Scientist: The surface in question is one face of a response regulator receiver domain-containing protein from Aureimonas. It has an acidic, partly greasy helical side and, beside it, a strand and loop rich in basic residues and prolines. The binder is an 85-residue minibinder that covers this face mostly with its strands. These are the sequences.
Target: MIESPHLSGLAVLLVEDDPLIAGDTLEALEERGIAVTLARTFEEGRQAVERQRFQAAVIDIGLDEDRDALPLADTLQAAGVPFLFHTGLGERSALRSRFPRAPVCRKPCRPFHVVEGLRTVLAAAGRRSLAA
Starting binder: GSRKATPEEIERAKRIMLEQANEILRKYGKPEISREELEKHFEPEGLYFQLQISDDFAILLRKKPDGKYVLYYRLGDQQGKIELN

The predicted pose of the binder on its target:
């Protein structure tokens, strides 16, 4: 039996600049009881991480392609905050090498797939914590 | 939040997606798909309608709150957004 992570009450950072996608993703997460902080730029996301702790993040790397996404993802990885990419850009092997635990949910995908990606990274993080 | 699409909404989504999928395929010189092929890969979720033809070809149609449609697609390295009435 696969045990799904409990989502209600978690704080999640969502970095997304398309207002329609952001609204849809936010609604799907909030329906599961998640407290979502929306950042429309990587700089807003960076500031949000400085102000509070998050249990996970969903990051679009297409906002200001390679530069701003990498520092935020580096910060999250260093802090042990699991995250996934939700992006329309093609996968790059460099991203997979640098962020091996961050799956990619390629746009276009239904909100269900973003929620399931979040469950996946949270489950993996929980297993690593128990093994330590 | 999210509600189920009506049978009429599902049927309209299938018609829009078939038409748009084939316009996209023609634009990039790919063979068209039949209605039967669409039926095999069509997945509704509330007012989102996904068509995942292959690893390289995916379409998502969304009925917006104002009743208009937006379509997102990816075909290989090509991607696009189409505002529909």
């Amino acid at each position: 039996m696969i045990e799904s992570p409990h989502l209600s009450g978690l704080a999640v950072l969502l970095v997304e600049d398309d207002p329609l996608i952001a609204g849809d993703t936010l609604e799907a997460l909030e329906e599961r009881g998640i407290a979502v902080t929306l950042a429309r730029t990587f700089e807003e996301g960076r500031q949000a991480v400085e102000r509070q702790r998050f249990q996970a993040a969903v990051i679009d790397i297409g906002l200001d392609e390679d530069r701003d996404a990498l520092p935020l993802a580096d910060t999250l990885q260093a802090a042990g905050v699991p995250f996934l990419f939700h992006t329309g850009l093609g996968e790059r092997s460099a991203l997979r090498s640098r962020f091996p635990r961050a799956p990619v949910c390629r746009k276009p995908c239904r909100p269900f797939h973003v929620v399931e990606g979040l469950r996946t990274v949270l489950a993996a993080a929980g297993r690593r914590s128990l093994a330590a | 939040g999210s509600r189920k699409a009506t049978p009429e909404e599902i049927e309209r989504a299938k018609r829009i997606m078939l038409e748009q999928a084939n316009e996209i395929l023609r634009k990039y010189g790919k063979p068209e798909i039949s209605r039967e092929e669409l039926e095999k890969h069509f997945e509704p979720e509330g007012l989102y309608f996904q068509l995942q033809i292959s690893d390289d070809f995916a379409i998502l149609l969304r009925k917006k709150p104002d009743g208009k449609y937006v379509l997102y697609y990816r075909l290989g390295d090509q991607q696009g957004k189409i505002e529909l009435n």
What meets what?

Colleague: On the target, D18, L20, I21 and D24 form the acidic and greasy side, while R106 to F112 form the other. On the binder, R62 and K81 pair with D24 and D18, and E43 and E45 pair with R110. A58 and L60 rest on P108. All of this is computed: each effect comes from a structure prediction model's view of the interface, and no experiment confirms it.

Scientist: The first variant combines R62→K, K64→E and R74→D. In the binder's third strand, R62 pairs with the target's D24 and lies on L20, which K64 also covers. In strand four, R74 lies against R106 despite the like charge, and its side chain hydrogen-bonds to the backbone of K107. What happens?

Colleague: It is a much poorer predicted binder, so the starting design remains the current lead. The model settles on no clear placement, so no new contacts can be read. K64→E puts a negative charge near an acidic part of the target, which may contribute, but the three substitutions are not separated.

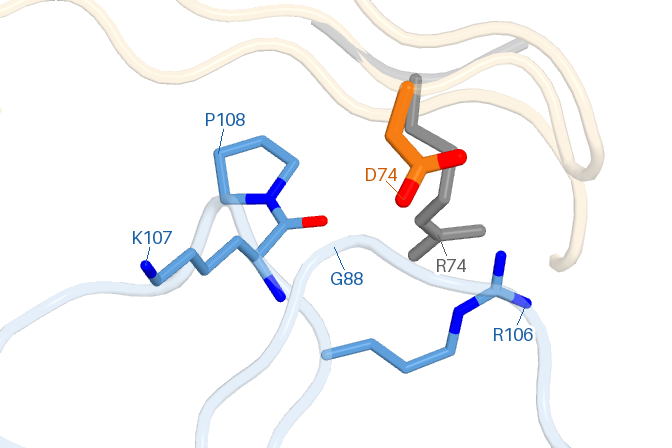
R74→D on the binder, laid onto the earlier design's pose, near the target's G88, R106, K107 and P108 (old side chain gray, new one orange, target blue). Here and below, any dashes link polar atoms that lie close in one sampled model; the text follows the consensus of the predictions, so the two can differ.

Scientist: Now E45→I alone. E45, in strand one, packs against the target's R110 and forms a salt bridge with it.

Colleague: This substitution is predicted to impair binding, and the lead stands. The new pose is too uncertain to show what I45 touches. The likely reason is charge: isoleucine cannot pair with R110.

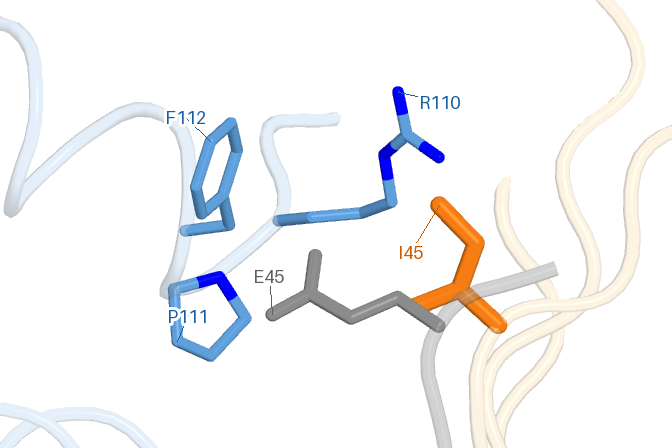
E45→I on the binder, near the target's R110, P111 and F112.

Scientist: Next, G1→M, R62→P and R74→L together. G1 only grazes the target's E27 and E31; R62 and R74 have the contacts already described.

Colleague: Binding is predicted to be far weaker, and nothing is carried forward. Again there is no trustworthy placement to read. Two of the substitutions remove positive side chains, one of them the partner of D24, and that plausibly hurts, though the shares cannot be divided.

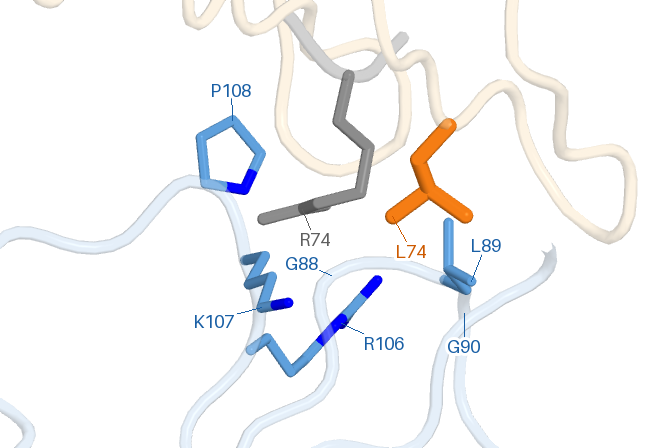
R74→L on the binder, near the target's G88, L89, G90, R106, K107 and P108.

Scientist: What about K63→R with Y73→W? K63 has no steady contact with the target, and Y73, in strand four, makes only slight contact with P108.

Colleague: The prediction hardly moves, so the current lead stays. R63 still finds no steady partner and W73 still only brushes P108, while R62 loses its packing on L20. Both positions sit at the margin of the interface, which probably explains the small effect.

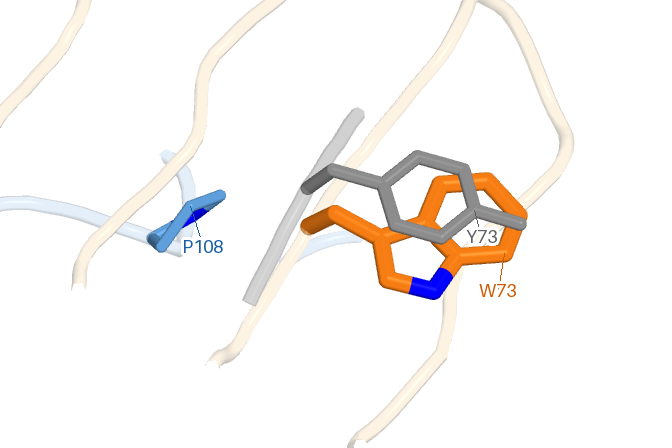
Y73→W on the binder, near the target's P108.

Scientist: Then S2→N, E43→Y and Q50→D. S2 lightly touches E27 and E31. E43 forms a salt bridge with R110. Q50, in strand two, packs on R110, and its side chain hydrogen-bonds to the backbone of P108.

Colleague: This variant is predicted to bind about as well as the lead, which is kept. D50 takes up a salt bridge with R110 while Y43 packs on that arginine, so one acid seems to stand in for another. R62 gains a salt bridge with E27, but R62 and K64 both lose their packing on L20.

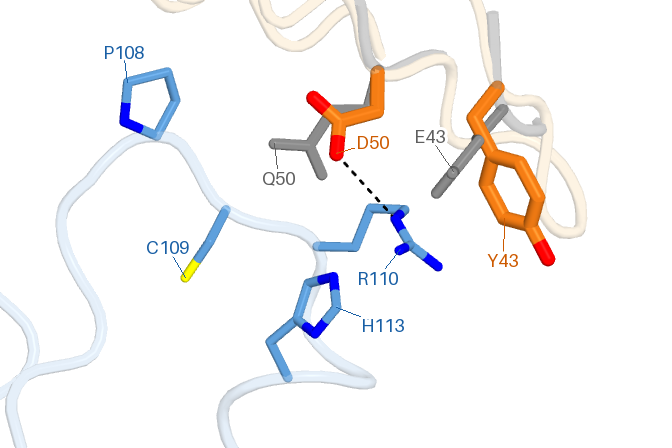
Q50→D and E43→Y on the binder, near the target's P108, C109, R110 and H113.

Scientist: L60→W comes with R62→K. L60 packs on P108, and R62 holds D24 and L20.

Colleague: Predicted binding drops sharply, and the lead is unchanged. No reliable contacts emerge. K62 keeps the positive charge, so losing charge is not the explanation; the bulk of tryptophan beside P108 may be, but the pair is not separated.

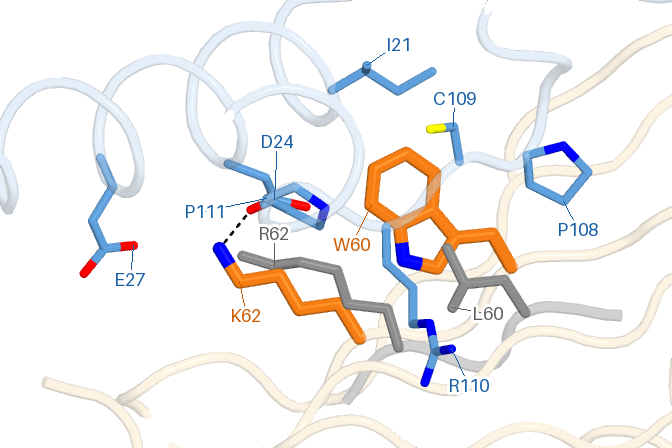
L60→W and R62→K on the binder, near the target's I21, D24, E27, P108, C109, R110 and P111.

Scientist: G1→S by itself? G1 sits in the loop at the start of the chain, just touching E27 and E31.

Colleague: It makes no real difference to predicted binding, so the lead stays. The backbone of S1 hydrogen-bonds to E27, L60 now packs on C109, and V70 on L20. The contacts don't show why these gains count for so little.

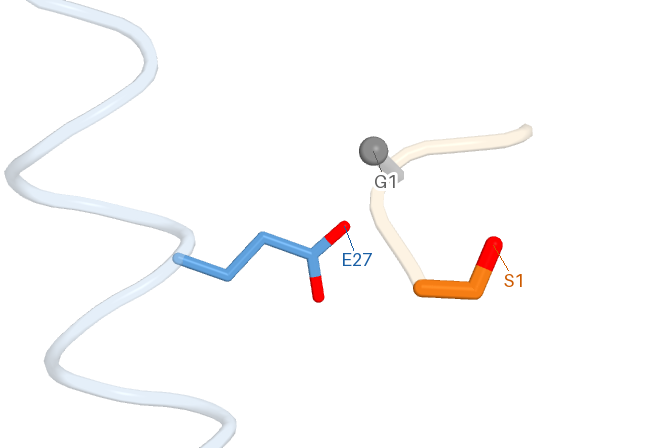
G1→S on the binder, with the old binder laid onto the new pose, near the target's E27.

Scientist: Now E43→K, Y48→Q and R74→K. Y48, in strand two, hydrogen-bonds to D24 and packs on D24 and P111. E43 pairs with R110, and R74 lies by R106 and K107.

Colleague: The trio is a poorer predicted binder and is dropped. The model offers no firm pose. K43 would set a positive charge near R110, a likely penalty, but which substitution costs most is unknown.

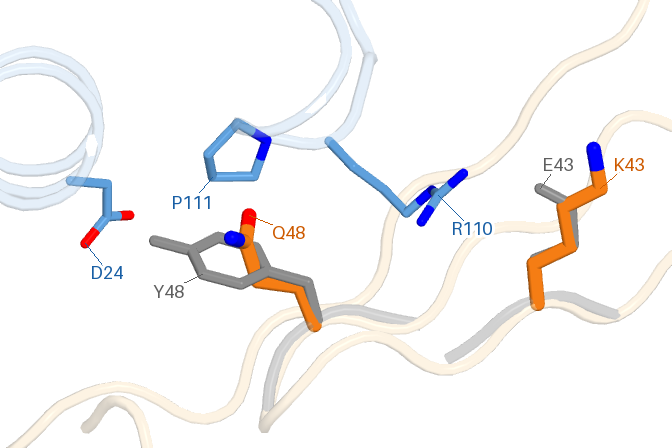
Y48→Q and E43→K on the binder, laid onto the earlier design's pose, near the target's D24, R110 and P111.

Scientist: D77→E is a small change in a loop, at a residue with no steady contact with the target.

Colleague: Predicted binding is essentially unchanged, and the lead is kept. E77 finds no steady contact either. The charge is the same and the site is away from the target, so little change is reasonable.

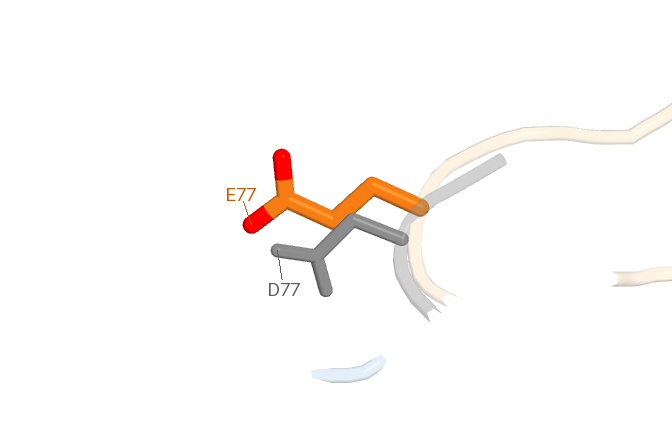
D77→E on the binder, with no target residue close enough to be drawn.

Scientist: Y48 again, this time Y48→S alone. The tyrosine has its hydrogen bond to D24 and its packing on D24 and P111.

Colleague: This is a better predicted binder, and Y48→S is carried into the new current lead. S48 itself only brushes D24. Elsewhere, the backbone of S2 hydrogen-bonds to E27, E43 packs on R110 and E45 packs on P111. Perhaps the smaller side chain lets its neighbors settle closer, though the contacts do not prove it.

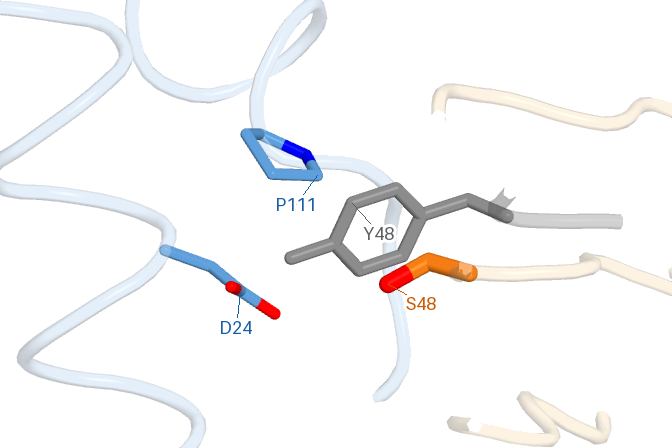
Y48→S on the binder, near the target's D24 and P111.

Scientist: On that lead, Y72→S. Y72, in strand four, hydrogen-bonds to D18 and packs on D18, I21 and P108.

Colleague: Binding is predicted to be much weaker, so Y72 stays. The pose is too unsure to list what S72 meets. Serine has no aromatic ring to cover I21 and P108, which probably matters most.

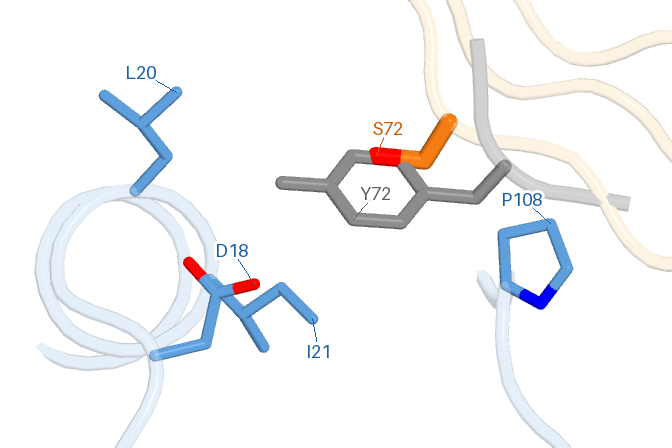
Y72→S on the binder, near the target's D18, L20, I21 and P108.

Scientist: G1→S returns, with Q50→F and Y73→W. G1 brushes E27 and Y73 brushes P108. Q50 packs on C109 and R110, and its side chain hydrogen-bonds to the backbone of P108 and R110.

Colleague: The combination is predicted to improve binding, and all three substitutions enter the current lead. F50 packs on C109, R110 and P111, while S1 and W73 still make only slight contact. E45 loses its contacts with P111 and F112. The aromatic ring of F50 probably suits this partly greasy patch. G1→S alone, and Y73→W beside K63→R, change little on the starting design, which points to Q50→F without proving it.

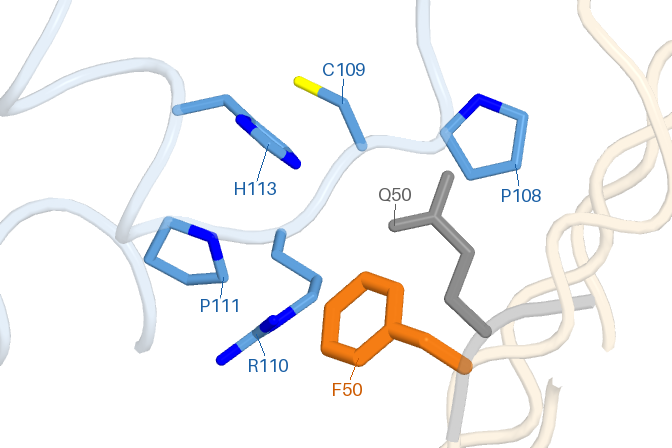
Q50→F on the binder, near the target's P108, C109, R110, P111 and H113.

Scientist: And A58→Y with I59→S? Both are in strand three; A58 packs on P108 and I59 barely reaches it.

Colleague: Predicted binding is badly impaired, and the lead stands. No dependable pose forms. A large tyrosine in place of a small alanine may crowd P108, but I59→S could share the blame.

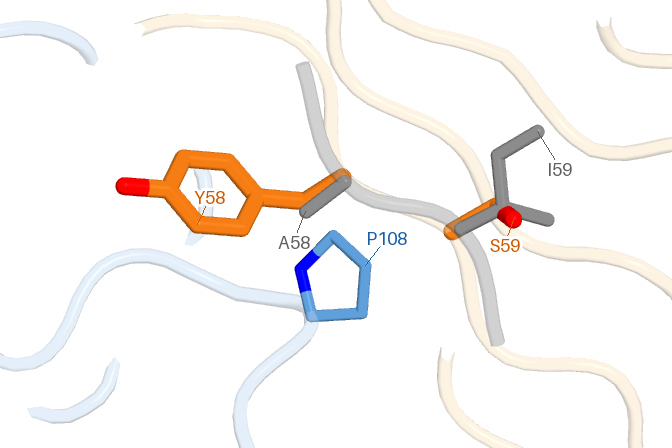
A58→Y and I59→S on the binder, laid onto the earlier design's pose, near the target's P108.

Scientist: F50→Y and Y72→F move one hydroxyl on and another off. F50 packs on C109, R110 and P111; Y72 packs on D18 and I21 and hydrogen-bonds to D18.

Colleague: The pair is predicted to bind more weakly, so neither is kept. Y50 keeps all the packing of F50, and F72 keeps the packing of Y72 but loses the hydrogen bond to D18. That lost bond is the likeliest cause, though Y50 is not cleared.

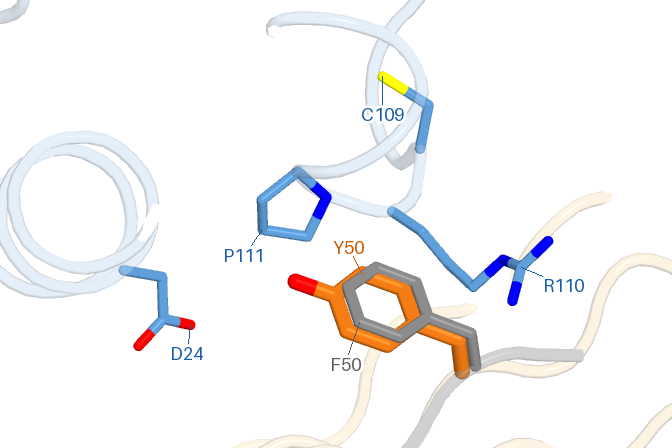
F50→Y on the binder, near the target's D24, C109, R110 and P111.

Scientist: L60→A with K63→R: L60 packs on P108, and K63 has no steady contact.

Colleague: Together they make a better predicted binder, and both join the current lead. A60 still packs on P108, and R63 lightly touches L20. E45 regains its packing on P111 and its side chain's hydrogen bond to the backbone of F112, and R62 packs on I21. A smaller residue at 60 may ease the fit, but neither substitution is tested alone.

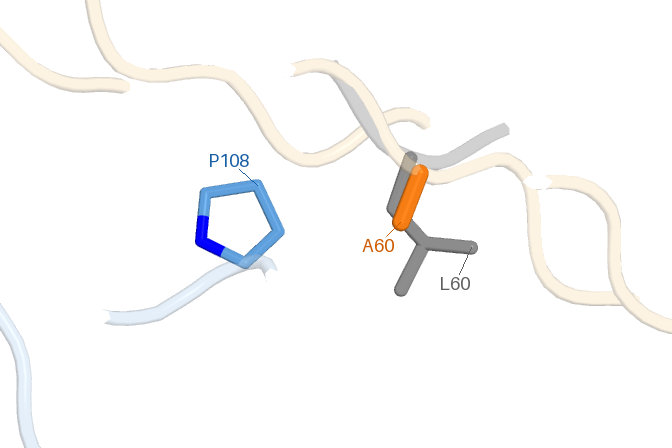
L60→A on the binder, near the target's P108.

Scientist: A58→S, K64→R and R74→K are all modest changes. A58 packs on P108, K64 on L20, and R74 on R106, with its hydrogen bond to the backbone of K107.

Colleague: Even so, the variant is a far poorer predicted binder, and the lead is kept. No clear contacts survive to compare. Positive charge is preserved at 64 and 74, so charge does not explain the loss, and the contacts do not say what does.

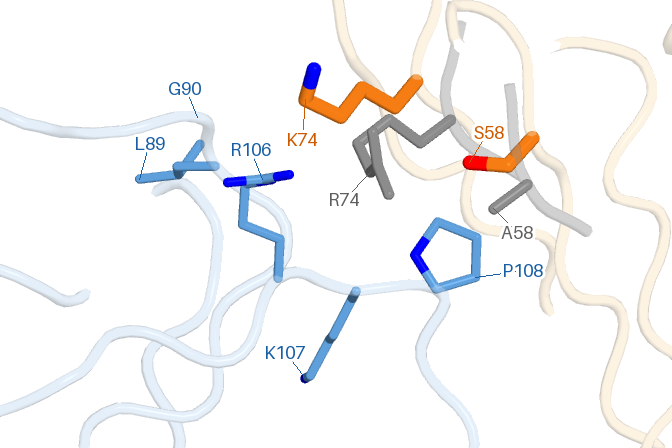
R74→K and A58→S on the binder, near the target's L89, G90, R106, K107 and P108.

Scientist: E45→I again, now with F50→V. E45 packs on R110 and P111, pairs with R110 and bonds to the backbone of F112. F50 packs on C109, R110 and P111.

Colleague: Predicted binding falls steeply, and both are rejected. I45 and V50 each pack on R110 only. E43 picks up a salt bridge with R110, which evidently does not compensate. Losing both the acid and the aromatic ring is a sensible explanation.

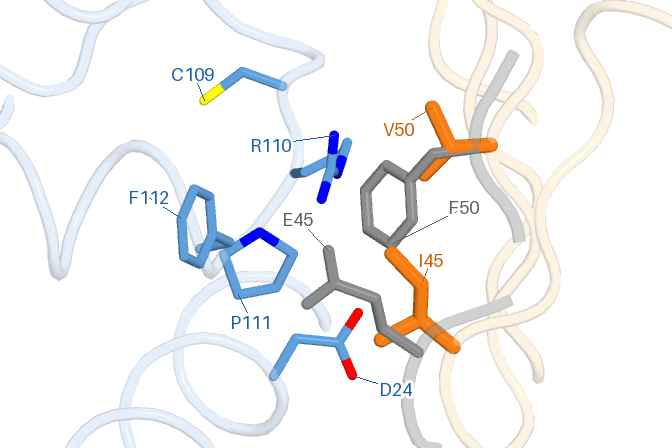
E45→I and F50→V on the binder, near the target's D24, C109, R110, P111 and F112.

Scientist: S1→D, F50→I and K81→Y? S1 grazes E27, F50 covers C109, R110 and P111, and K81, in strand five, forms a salt bridge with D18.

Colleague: This is predicted to bind far more weakly, and the lead is unchanged. There is no settled pose to examine. K81→Y gives up the positive partner of D18, a plausible cost, but the three effects are tangled.

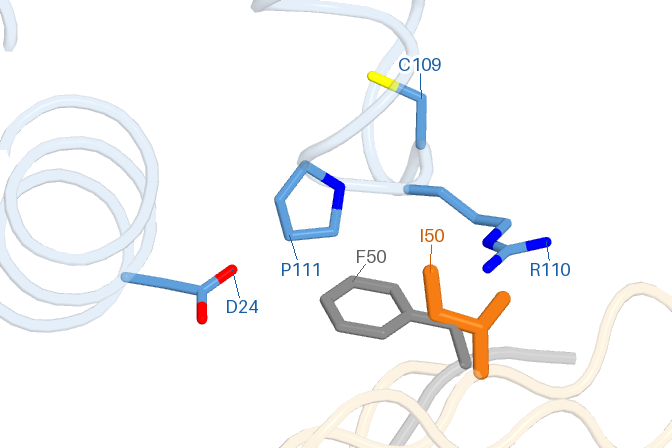
F50→I on the binder, near the target's D24, C109, R110 and P111.

Scientist: A58→L alone, then, where A58 packs on P108.

Colleague: It is a much poorer predicted binder, and A58 remains. L58 still packs on P108, but F50 loses its contact with C109. The extra bulk probably disturbs the fit around it.

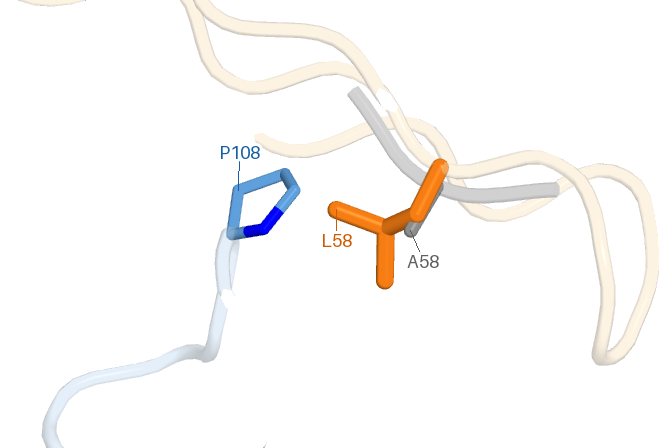
A58→L on the binder, near the target's P108.

Scientist: Which design is best overall, and what does this target want?

Colleague: The best is the lead that L60→A and K63→R complete, together with Y48→S, G1→S, Q50→F and Y73→W. It is predicted to bind far more tightly than the start.
Final binder: SSRKATPEEIERAKRIMLEQANEILRKYGKPEISREELEKHFEPEGLSFFLQISDDFAIALRRKPDGKYVLYWRLGDQQGKIELN

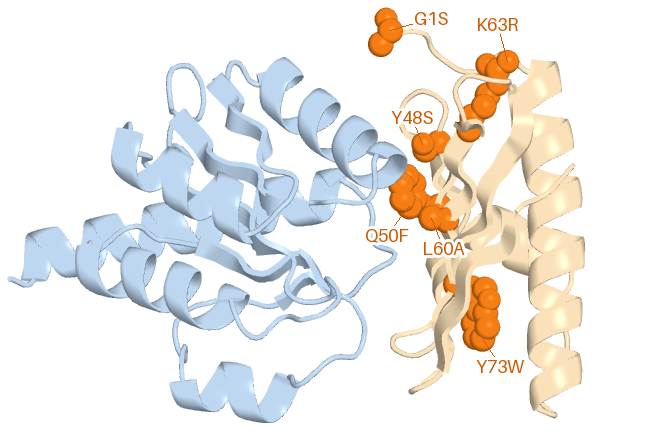
The whole final complex, with the target pale blue, the binder pale orange and the side chains that differ from the start as orange spheres.

Scientist: And the lessons to carry away?

Colleague: The predictions favor matching charge on each side. Near R110, keep an acid at 45; replacing it with isoleucine hurts even alone. Near D18 and D24, keep K81 and R62, though their substitutions are tested only in company. The same doubt covers K64, over L20, and R74, beside R106 and K107: every combination that alters them loses, even when the charge is kept.

Position 72 wants a tyrosine, whose ring covers I21 and whose hydroxyl probably helps at D18. Position 50 appears to want phenylalanine over C109, R110 and P111; the combinations with tyrosine, valine or isoleucine there all do worse. Against P108, stay small: alanine at 58, where leucine alone is costly, and probably alanine at 60. Serine serves better than tyrosine at 48. Avoid bulk beside P108, and avoid giving up the acid at 45. Changes at 1, 63, 73 and 77 seem to matter little by themselves, so effort is better spent elsewhere.